Changing a minibinder against ribonuclease VapC

The target is ribonuclease VapC from Candidatus Gottesmanbacteria.

Target sequence: MFVDTNIFVDFLRGRDDAVSFFESHQTAVKTSVIVELELIDGLKSKRDIAVLQKHLFGLFDITIIQINDEISAKAESIFKDYRHSHGISINDSLIAATAISIGEPLITHNKKHFSFIRGFQSVNPY

Starting binder sequence: GFEERLEEIFEEVMEKREDRFEELRKEAGGDEDDEKYIKKPERGFESAALRFYFYVLFNGDEELLESFAEYLEAAVVYAVDEARRHLARR

In silico complex, binder last:
């Protein structure tokens, strides 16, 4: 399953729904390198990055999907199509492009941020 | 400082947890069918410990460090006992 930043943030903050979501699933978790970087952006030090990478991503066998040529091109297209009409961010364009490229819906509780993108599906897990 | 001490406490407990659960797996004979009874309490502890680390990082101070260490050490013992009880009921 392919997971957005806000689900990880809710988990780390101890929101019961998010904790239950991660603890009830046995399927390996996938996420974007963009999501990893957004989590890191909220941290205070390199020590905290090491804790995140070693323990959060190791604990749930999280696979980090990198940006390749296909994803980059899809993100460019998404951003051009929706930036001025819907205010999509660069980061959200890359995250959506990754979900499309791997053929998986994006797990997020902010479906409105993505619902306008054609060929794309998002799911609120709560 | 505070953040360095927090990380040191956390990593020490996580390492002890790894050792304790490895010992439990050896005692259980390493049977693959038993892994689910051990893994669930282990994941529960790891999840709770990780969330507590970030709570202390963003909301805590030096006073909370002693409580953090004490709670994590007790929690790993509890999780090992929970796994042992699950194995006994199999």
């Amino acid at each position: 399953m392919f997971v957005d930043t806000n689900i990880f943030v809710d988990f780390l903050r101890g929101r019961d729904d998010a904790v239950s979501f991660f603890e009830s699933h046995q399927t390996a978790v996938k996420t974007s390198v963009i999501v990893e970087l957004e989590l890191i952006d909220g941290l205070k030090s390199k020590r905290d990055i090491a804790v995140l990478q070693k323990h959060l991503f190791g604990l749930f066998d999280i696979t980090i999907i990198q940006i390749n040529d296909e994803i980059s091109a899809k993100a460019e297209s998404i951003f051009k199509d929706y930036r001025h009409s819907h205010g999509i961010s660069i980061n959200d364009s890359l995250i959506a492009a990754t979900a499309i490229s791997i053929g998986e819906p994006l797990i997020t509780h902010n479906k409105k941020h993505f619902s306008f993108i054609r060929g794309f599906q998002s799911v609120n897990p709560y | 400082g505070f953040e360095e001490r927090l990380e040191e406490i956390f990593e020490e407990v996580m390492e002890k947890r790894e050792d304790r659960f490895e010992e439990l797996r050896k005692e259980a004979g390493g049977d693959e069918d038993d892994e689910k009874y051990i893994k669930k309490p282990e994941r529960g502890f790891e999840s709770a410990a990780l969330r507590f680390y970030f709570y202390v990082l963003f909301n805590g101070d030096e006073e909370l460090l002693e409580s953090f260490a004490e709670y994590l050490e007790a929690a790993v013992v509890y999780a090992v006992d929970e796994a042992r009880r699950h194995l006994a009921r199999r």

Every structure and every effect on binding described here comes from a computer prediction, and none has been measured.

The first design makes the change E46K in the binder's second helix, where Glu46 rests against the target's Leu59. E46K has essentially no effect on predicted binding. Lys46 touches the same leucine, which suggests that the contact depends on the carbon stretch both side chains share more than on charge. The starting design stays in place.

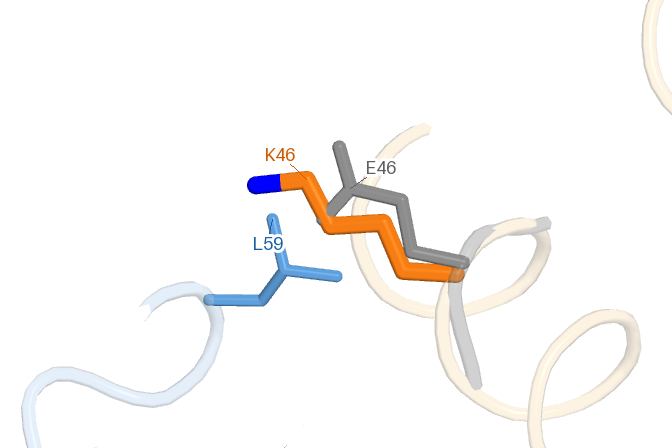
E46K beside the target's Leu59, with the old side chain in gray, the new one in orange and the target in blue. Here and below, any dashes link polar atoms that lie close in one sampled model; the text counts only contacts that most of the models share.

The next design pairs L50I with A69G. Leu50, in the binder's second helix, touches the target's Leu12, His55 and Leu56, while Ala69, in the third, has no lasting contact with the target. Predicted affinity following these changes turns out higher. Ile50 lies against the target's Phe11 and His55, and the binder's Ser47 settles against the target's Glu23. Isoleucine branches closer to the backbone and may fit this largely nonpolar surface better, but neither change is tested alone. Both are carried forward in the best design so far.

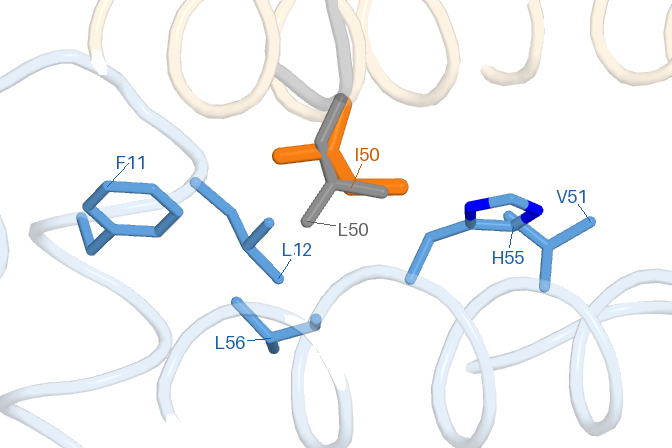
L50I among the target's Phe11, Leu12, Val51, His55 and Leu56.

E11D shortens the binder's Glu11, a first-helix residue that forms a salt bridge with the target's Lys54 and both touches and hydrogen-bonds to its His55. With this change, the binder's modelled affinity falls. Asp11 only grazes His55, and the binder's Phe10 loses contact with the target's Val51. Since the charge is the same, the likely cause is lost reach. Glu11 is kept.

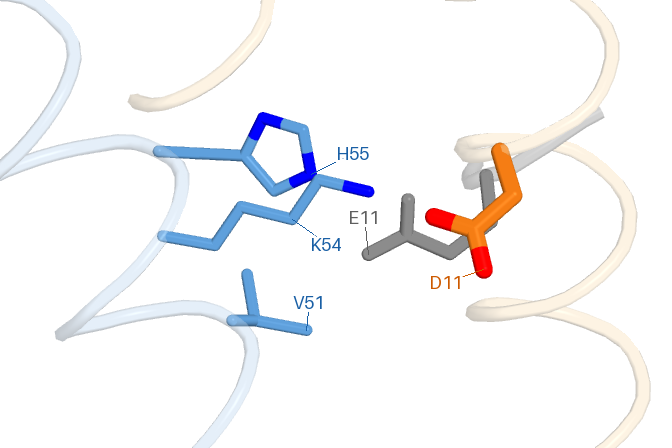
E11D with the target's Val51, Lys54 and His55.

S47L replaces Ser47 in the binder's second helix, which sits against the target's Phe11 and Glu23 and hydrogen-bonds to the latter. Relative to the best design so far, S47L sharply lowers predicted affinity. The binder can no longer be placed reliably on the target, so there are no new contacts to read. Leucine adds bulk and removes a hydroxyl beside a charged group, either of which could be responsible. The change is dropped.

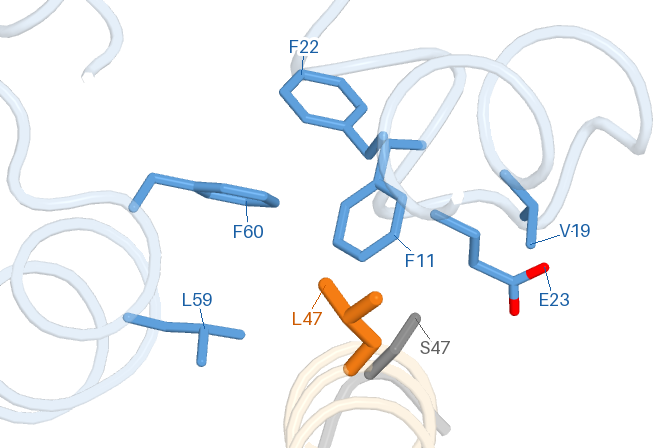
S47L with the target's Phe11, Val19, Phe22, Glu23, Leu59 and Phe60.

Further along that helix, Y53G removes the side chain of Tyr53, which hydrogen-bonds to the target's Asp48 and leans on its Val51. For this variant, computed affinity is far lower than for the best design so far, and the bound arrangement is uncertain. Glycine offers neither a ring nor a hydroxyl and tends to loosen helices, so the loss may involve both contacts and fold. Tyr53 stays.

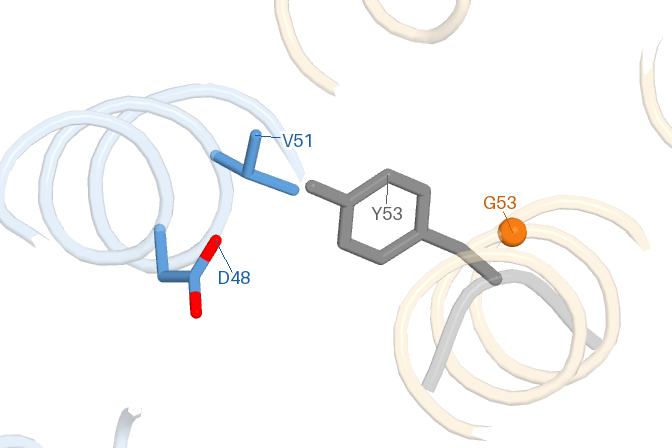
Y53G with the target's Asp48 and Val51.

Another design combines F10K and F54L. The binder's Phe10 lies on the target's Val51 and His55, and its Phe54 nestles among the target's Leu12, Leu43, Val51 and Leu52. Together the changes greatly weaken predicted binding, and no dependable complex emerges. A charge placed on a nonpolar patch and a less well filled hollow are both plausible causes, which this design cannot separate. Neither change is kept.

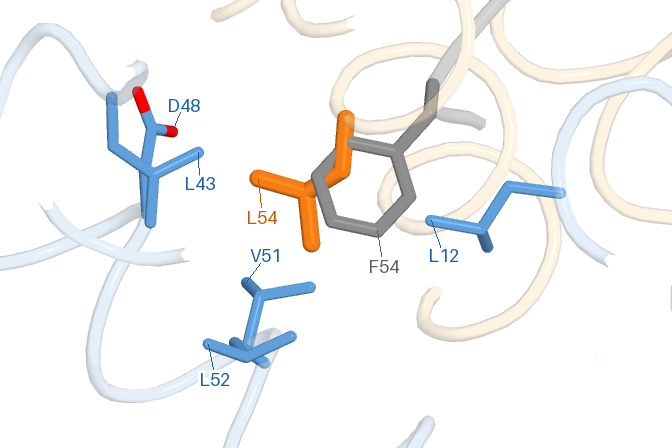
F54L with the target's Leu12, Leu43, Asp48, Val51 and Leu52.

Y37K alters the binder's Tyr37, a second-helix residue with no consistent target contact. Modelled affinity after Y37K turns out about the same. Lys37 also stays clear of the target, although the binder's Phe58 picks up a contact with the target's Leu43. The position probably tolerates the swap because it lies outside the interface. The best design so far is unchanged.

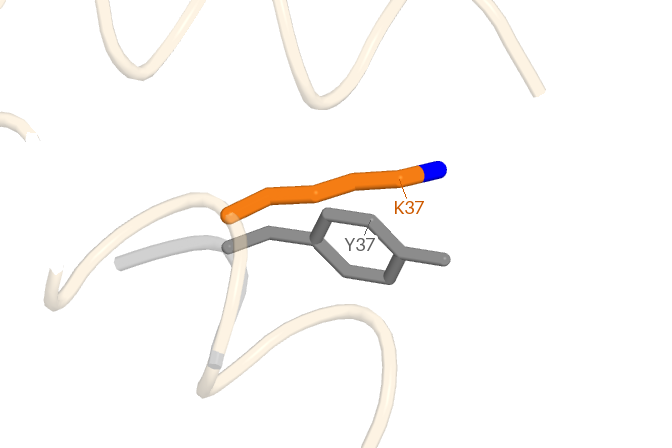
Y37K, with no target residue near enough to be drawn.

E11K and S47T come together next. The binder's Glu11 engages the target's Lys54 and His55, and its Ser47 meets the target's Phe11 and Glu23. When the binder is modified in this way, its predicted affinity falls steeply, and its position on the target becomes unclear. Lys11 would face a like charge on Lys54, and threonine keeps a hydroxyl but adds a methyl group that may crowd its neighbours. Either could matter, and both are set aside.

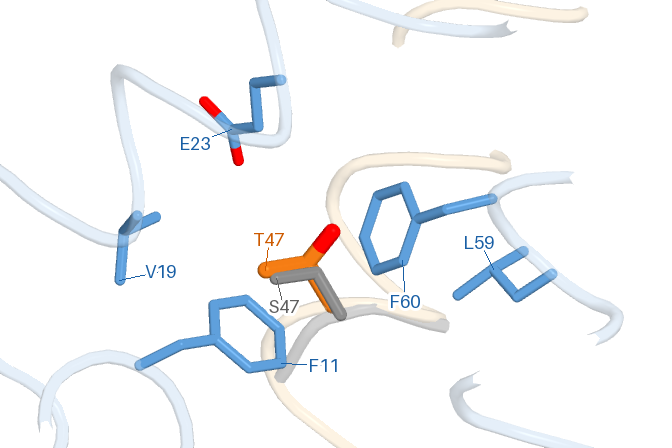
S47T with the target's Phe11, Val19, Glu23, Leu59 and Phe60.

F54L is now made alone, replacing the binder ring that sits among the target's Leu12, Leu43, Val51 and Leu52. With the best design so far as the baseline, F54L lowers computed affinity by a wide margin and leaves no trustworthy bound structure. This change is therefore damaging even without F10K. Leucine is hydrophobic too, so the cluster appears to need the size or flat shape of phenylalanine, which is retained.

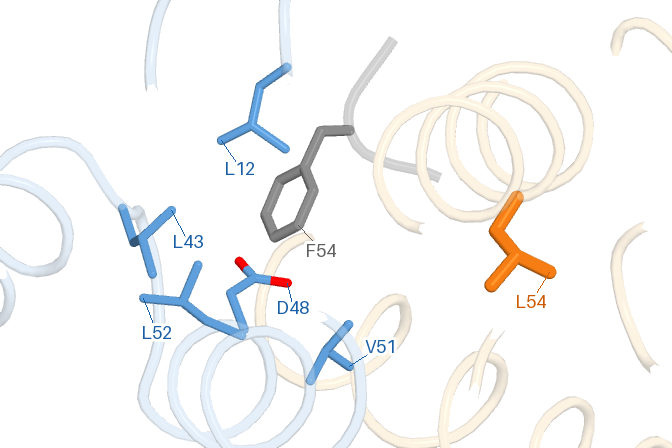
F54L laid onto the earlier design's pose, with the target's Leu12, Leu43, Asp48, Val51 and Leu52.

S47V returns to the binder serine that touches the target's Phe11 and hydrogen-bonds to its Glu23. This variant's predicted affinity is lower than that of the best design so far. Val47 still meets Phe11 but loses Glu23. New contacts from the binder's Arg51 and Leu57 to the target's Gly14 and Lys44, respectively, do not make up the difference. The missing hydrogen bond is a likely reason, and valine is not adopted.

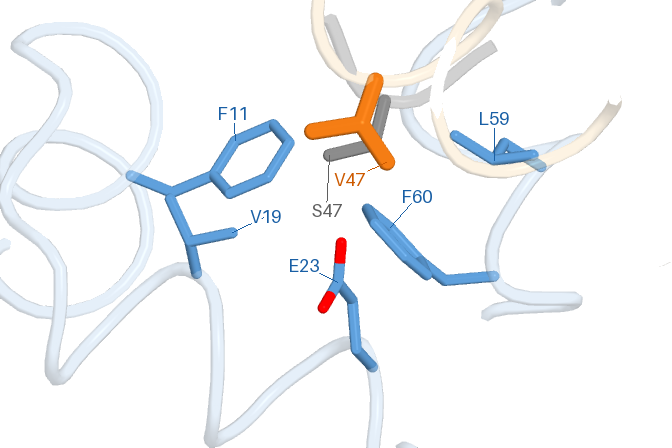
S47V with the target's Phe11, Val19, Glu23, Leu59 and Phe60.

F10D puts aspartate in place of the binder's Phe10, which covers the target's Val51 and His55. F10D severely weakens predicted binding, and the prediction settles on no clear complex. A short, charged side chain probably cannot cover this surface, and burying it would mean stripping away tightly held water. The change is discarded.

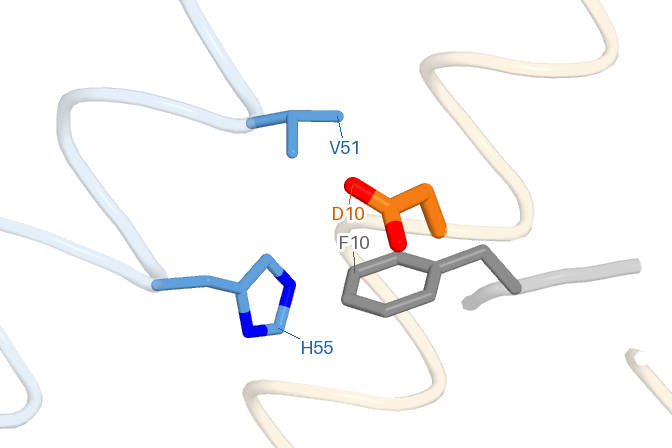
F10D laid onto the earlier design's pose, with the target's Val51 and His55.

F10W tries a larger ring at the same contact with the target's Val51 and His55. Computed affinity following F10W turns out lower. Trp10 reaches both residues, but the binder's Glu11 loses its hydrogen bond and packing with His55, and its Glu4 leaves the target's Arg47. The extra bulk seems to disturb how the rest of the first helix sits, so Phe10 remains.

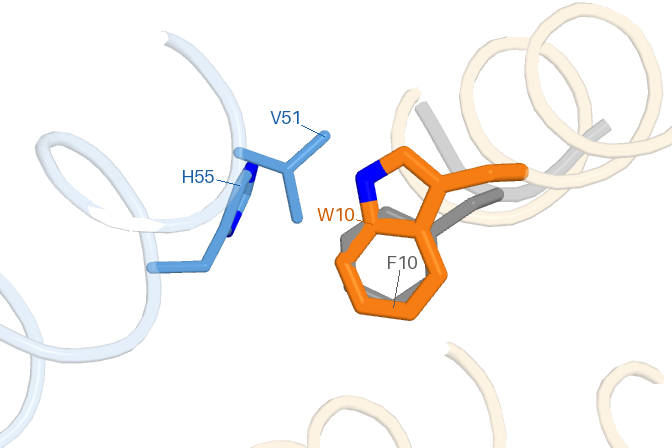
F10W with the target's Val51 and His55.

F10L is then paired with F58E. The binder's Phe10 touches the target's Val51 and His55, while Phe58, in the second helix, rests on the target's Lys44. With these changes, predicted affinity falls. Leu10 keeps the ring's partners, and the binder's Arg51 gains a contact with the target's Leu12. Glu58, however, only brushes the target's Arg13 and forms no salt bridge with Lys44. Lost packing there may explain the result, though the smaller Leu10 could contribute. Neither is carried forward.

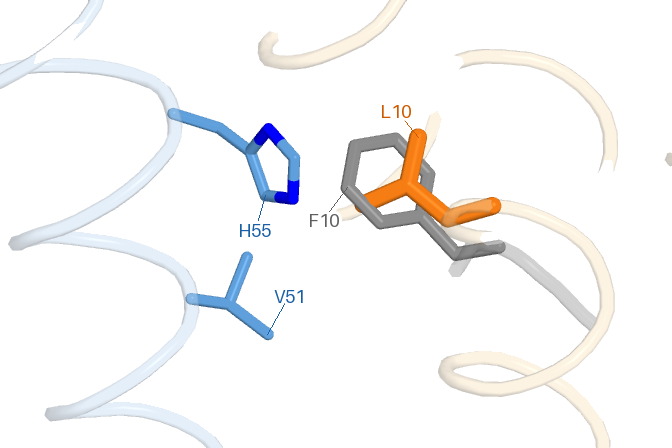
F10L with the target's Val51 and His55.

S47G strips away the binder side chain that meets the target's Phe11 and Glu23. Against the best design so far, S47G lowers modelled affinity. Gly47 makes only glancing contact with the target's Leu59, and the binder's Ile50 parts from Phe11. Glycine, valine and leucine all fare worse than serine, suggesting that the site favors a small side chain able to hydrogen-bond to Glu23. Ser47 stays.

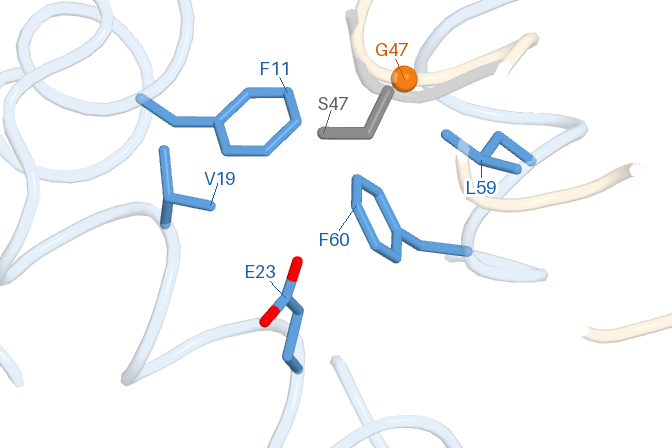
S47G with the target's Phe11, Val19, Glu23, Leu59 and Phe60.

E3S changes the start of the binder's first helix, where Glu3 lies against the target's Lys44. For this variant, predicted affinity is higher than for the best design so far. Ser3 hydrogen-bonds to the target's Ser45 and Asp48. The binder's Glu8 also gains a salt bridge to the target's Arg47, and its Leu57 and Phe58 gain contacts with the target's Lys44 and Gly42, respectively. A small, neutral residue may approach the acidic Asp48 more easily than glutamate can. E3S joins L50I and A69G.

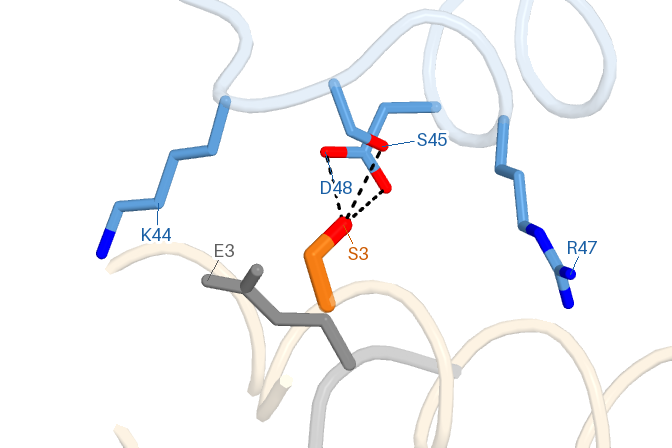
E3S with the target's Lys44, Ser45, Arg47 and Asp48.

One helical turn along, E7F replaces the binder's Glu7, which lies against the target's Arg47 and forms a salt bridge with it. E7F greatly improves predicted binding. Phe7 presses against both Arg47 and the target's Val51. Elsewhere, the binder's Arg43 gains packing against the target's Leu59, and its Glu46 touches and hydrogen-bonds to the target's His55. The hydrogen bonds from the binder's Ser3 and the salt bridge from its Glu8 disappear. Covering nonpolar surface with a ring is probably worth more here than polar bonds that compete with water. E7F is carried forward.

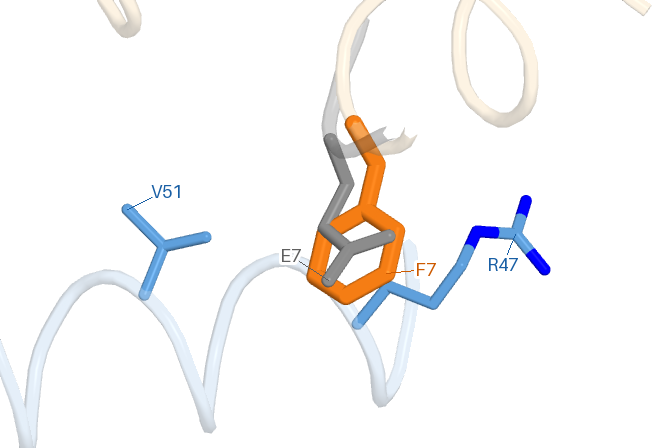
E7F with the target's Arg47 and Val51.

R43I and F58E both alter the binder's second helix. Arg43 touches the target's Leu59 and hydrogen-bonds to its backbone, and Phe58 lies along the target's Lys44. With this pair in place, computed affinity falls. Ile43 still touches Leu59, but its side chain cannot form the hydrogen bond. Glu58 hardly reaches Lys44, and the binder's Glu46 loses its packing against the target's His55. Both designs containing F58E lose ground, which casts suspicion on it without isolating it. The pair is dropped.

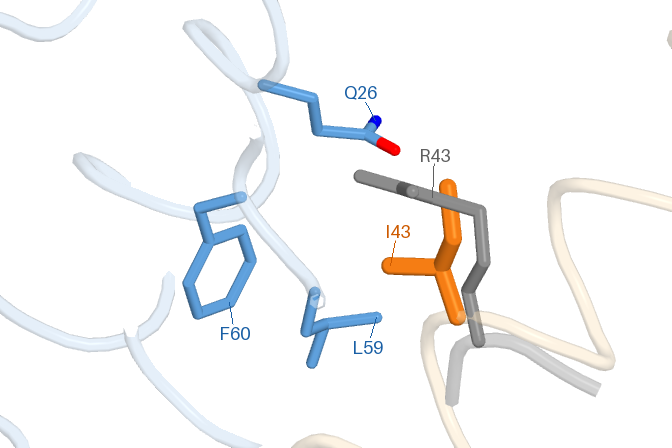
R43I with the target's Gln26, Leu59 and Phe60.

E8D and R89N change Glu8 in the binder's first helix and Arg89 in its third, neither of which holds a steady target contact at this stage. Compared with the best design so far, the pair lowers predicted affinity sharply. Asp8 and Asn89 also lack lasting contacts. The binder's Glu4 gains a salt bridge to the target's Arg47, while its Glu46 loses packing against the target's His55. These small shifts do not explain so large a loss. Neither change is kept.

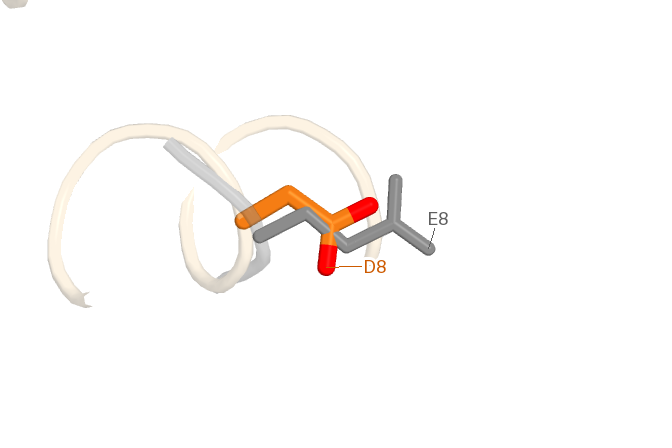
E8D, with no target residue near enough to be drawn.

The best design overall carries E3S, E7F, L50I and A69G. It is predicted to bind far better than the starting design, and its interface is modelled with confidence.

Final binder sequence: GFSERLFEIFEEVMEKREDRFEELRKEAGGDEDDEKYIKKPERGFESAAIRFYFYVLFNGDEELLESFGEYLEAAVVYAVDEARRHLARR

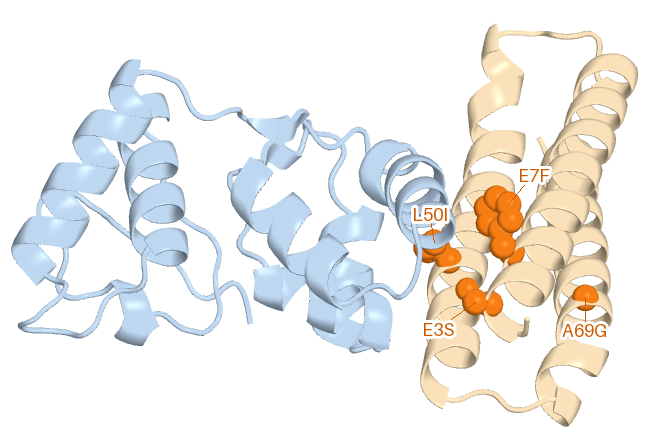
The whole final complex, with the target in pale blue, the binder in pale orange and the side chains that differ from the start as orange spheres.

For this target, the predictions favor a binder whose first two helices lay well-fitted hydrophobic side chains over the surface around the target's Val51 and His55. They favor phenylalanine at binder position 7 against the target's Arg47 and Val51, at position 10 against its Val51 and His55, and at position 54 among its Leu12, Leu43, Val51 and Leu52. Isoleucine suits position 50, although its benefit is seen only together with A69G.

Among the binder's polar contacts, the predictions favor Ser47 bonding to the target's Glu23 and Tyr53 bonding to its Asp48. The binder's Arg51 also pairs with Glu23, but is never varied. Serine is preferred to glutamate at position 3, and glutamate to aspartate at position 11, though neither position holds a steady contact in the final complex. Keeping the binder's Arg43 and Phe58 is supported only by paired changes.

The predictions argue against aspartate or a larger ring at position 10, leucine at 54, glycine at 53, and either enlarging or removing the side chain at 47. They also caution against assuming that residues without target contacts are free to change, since Y37K is tolerated but E8D with R89N is not.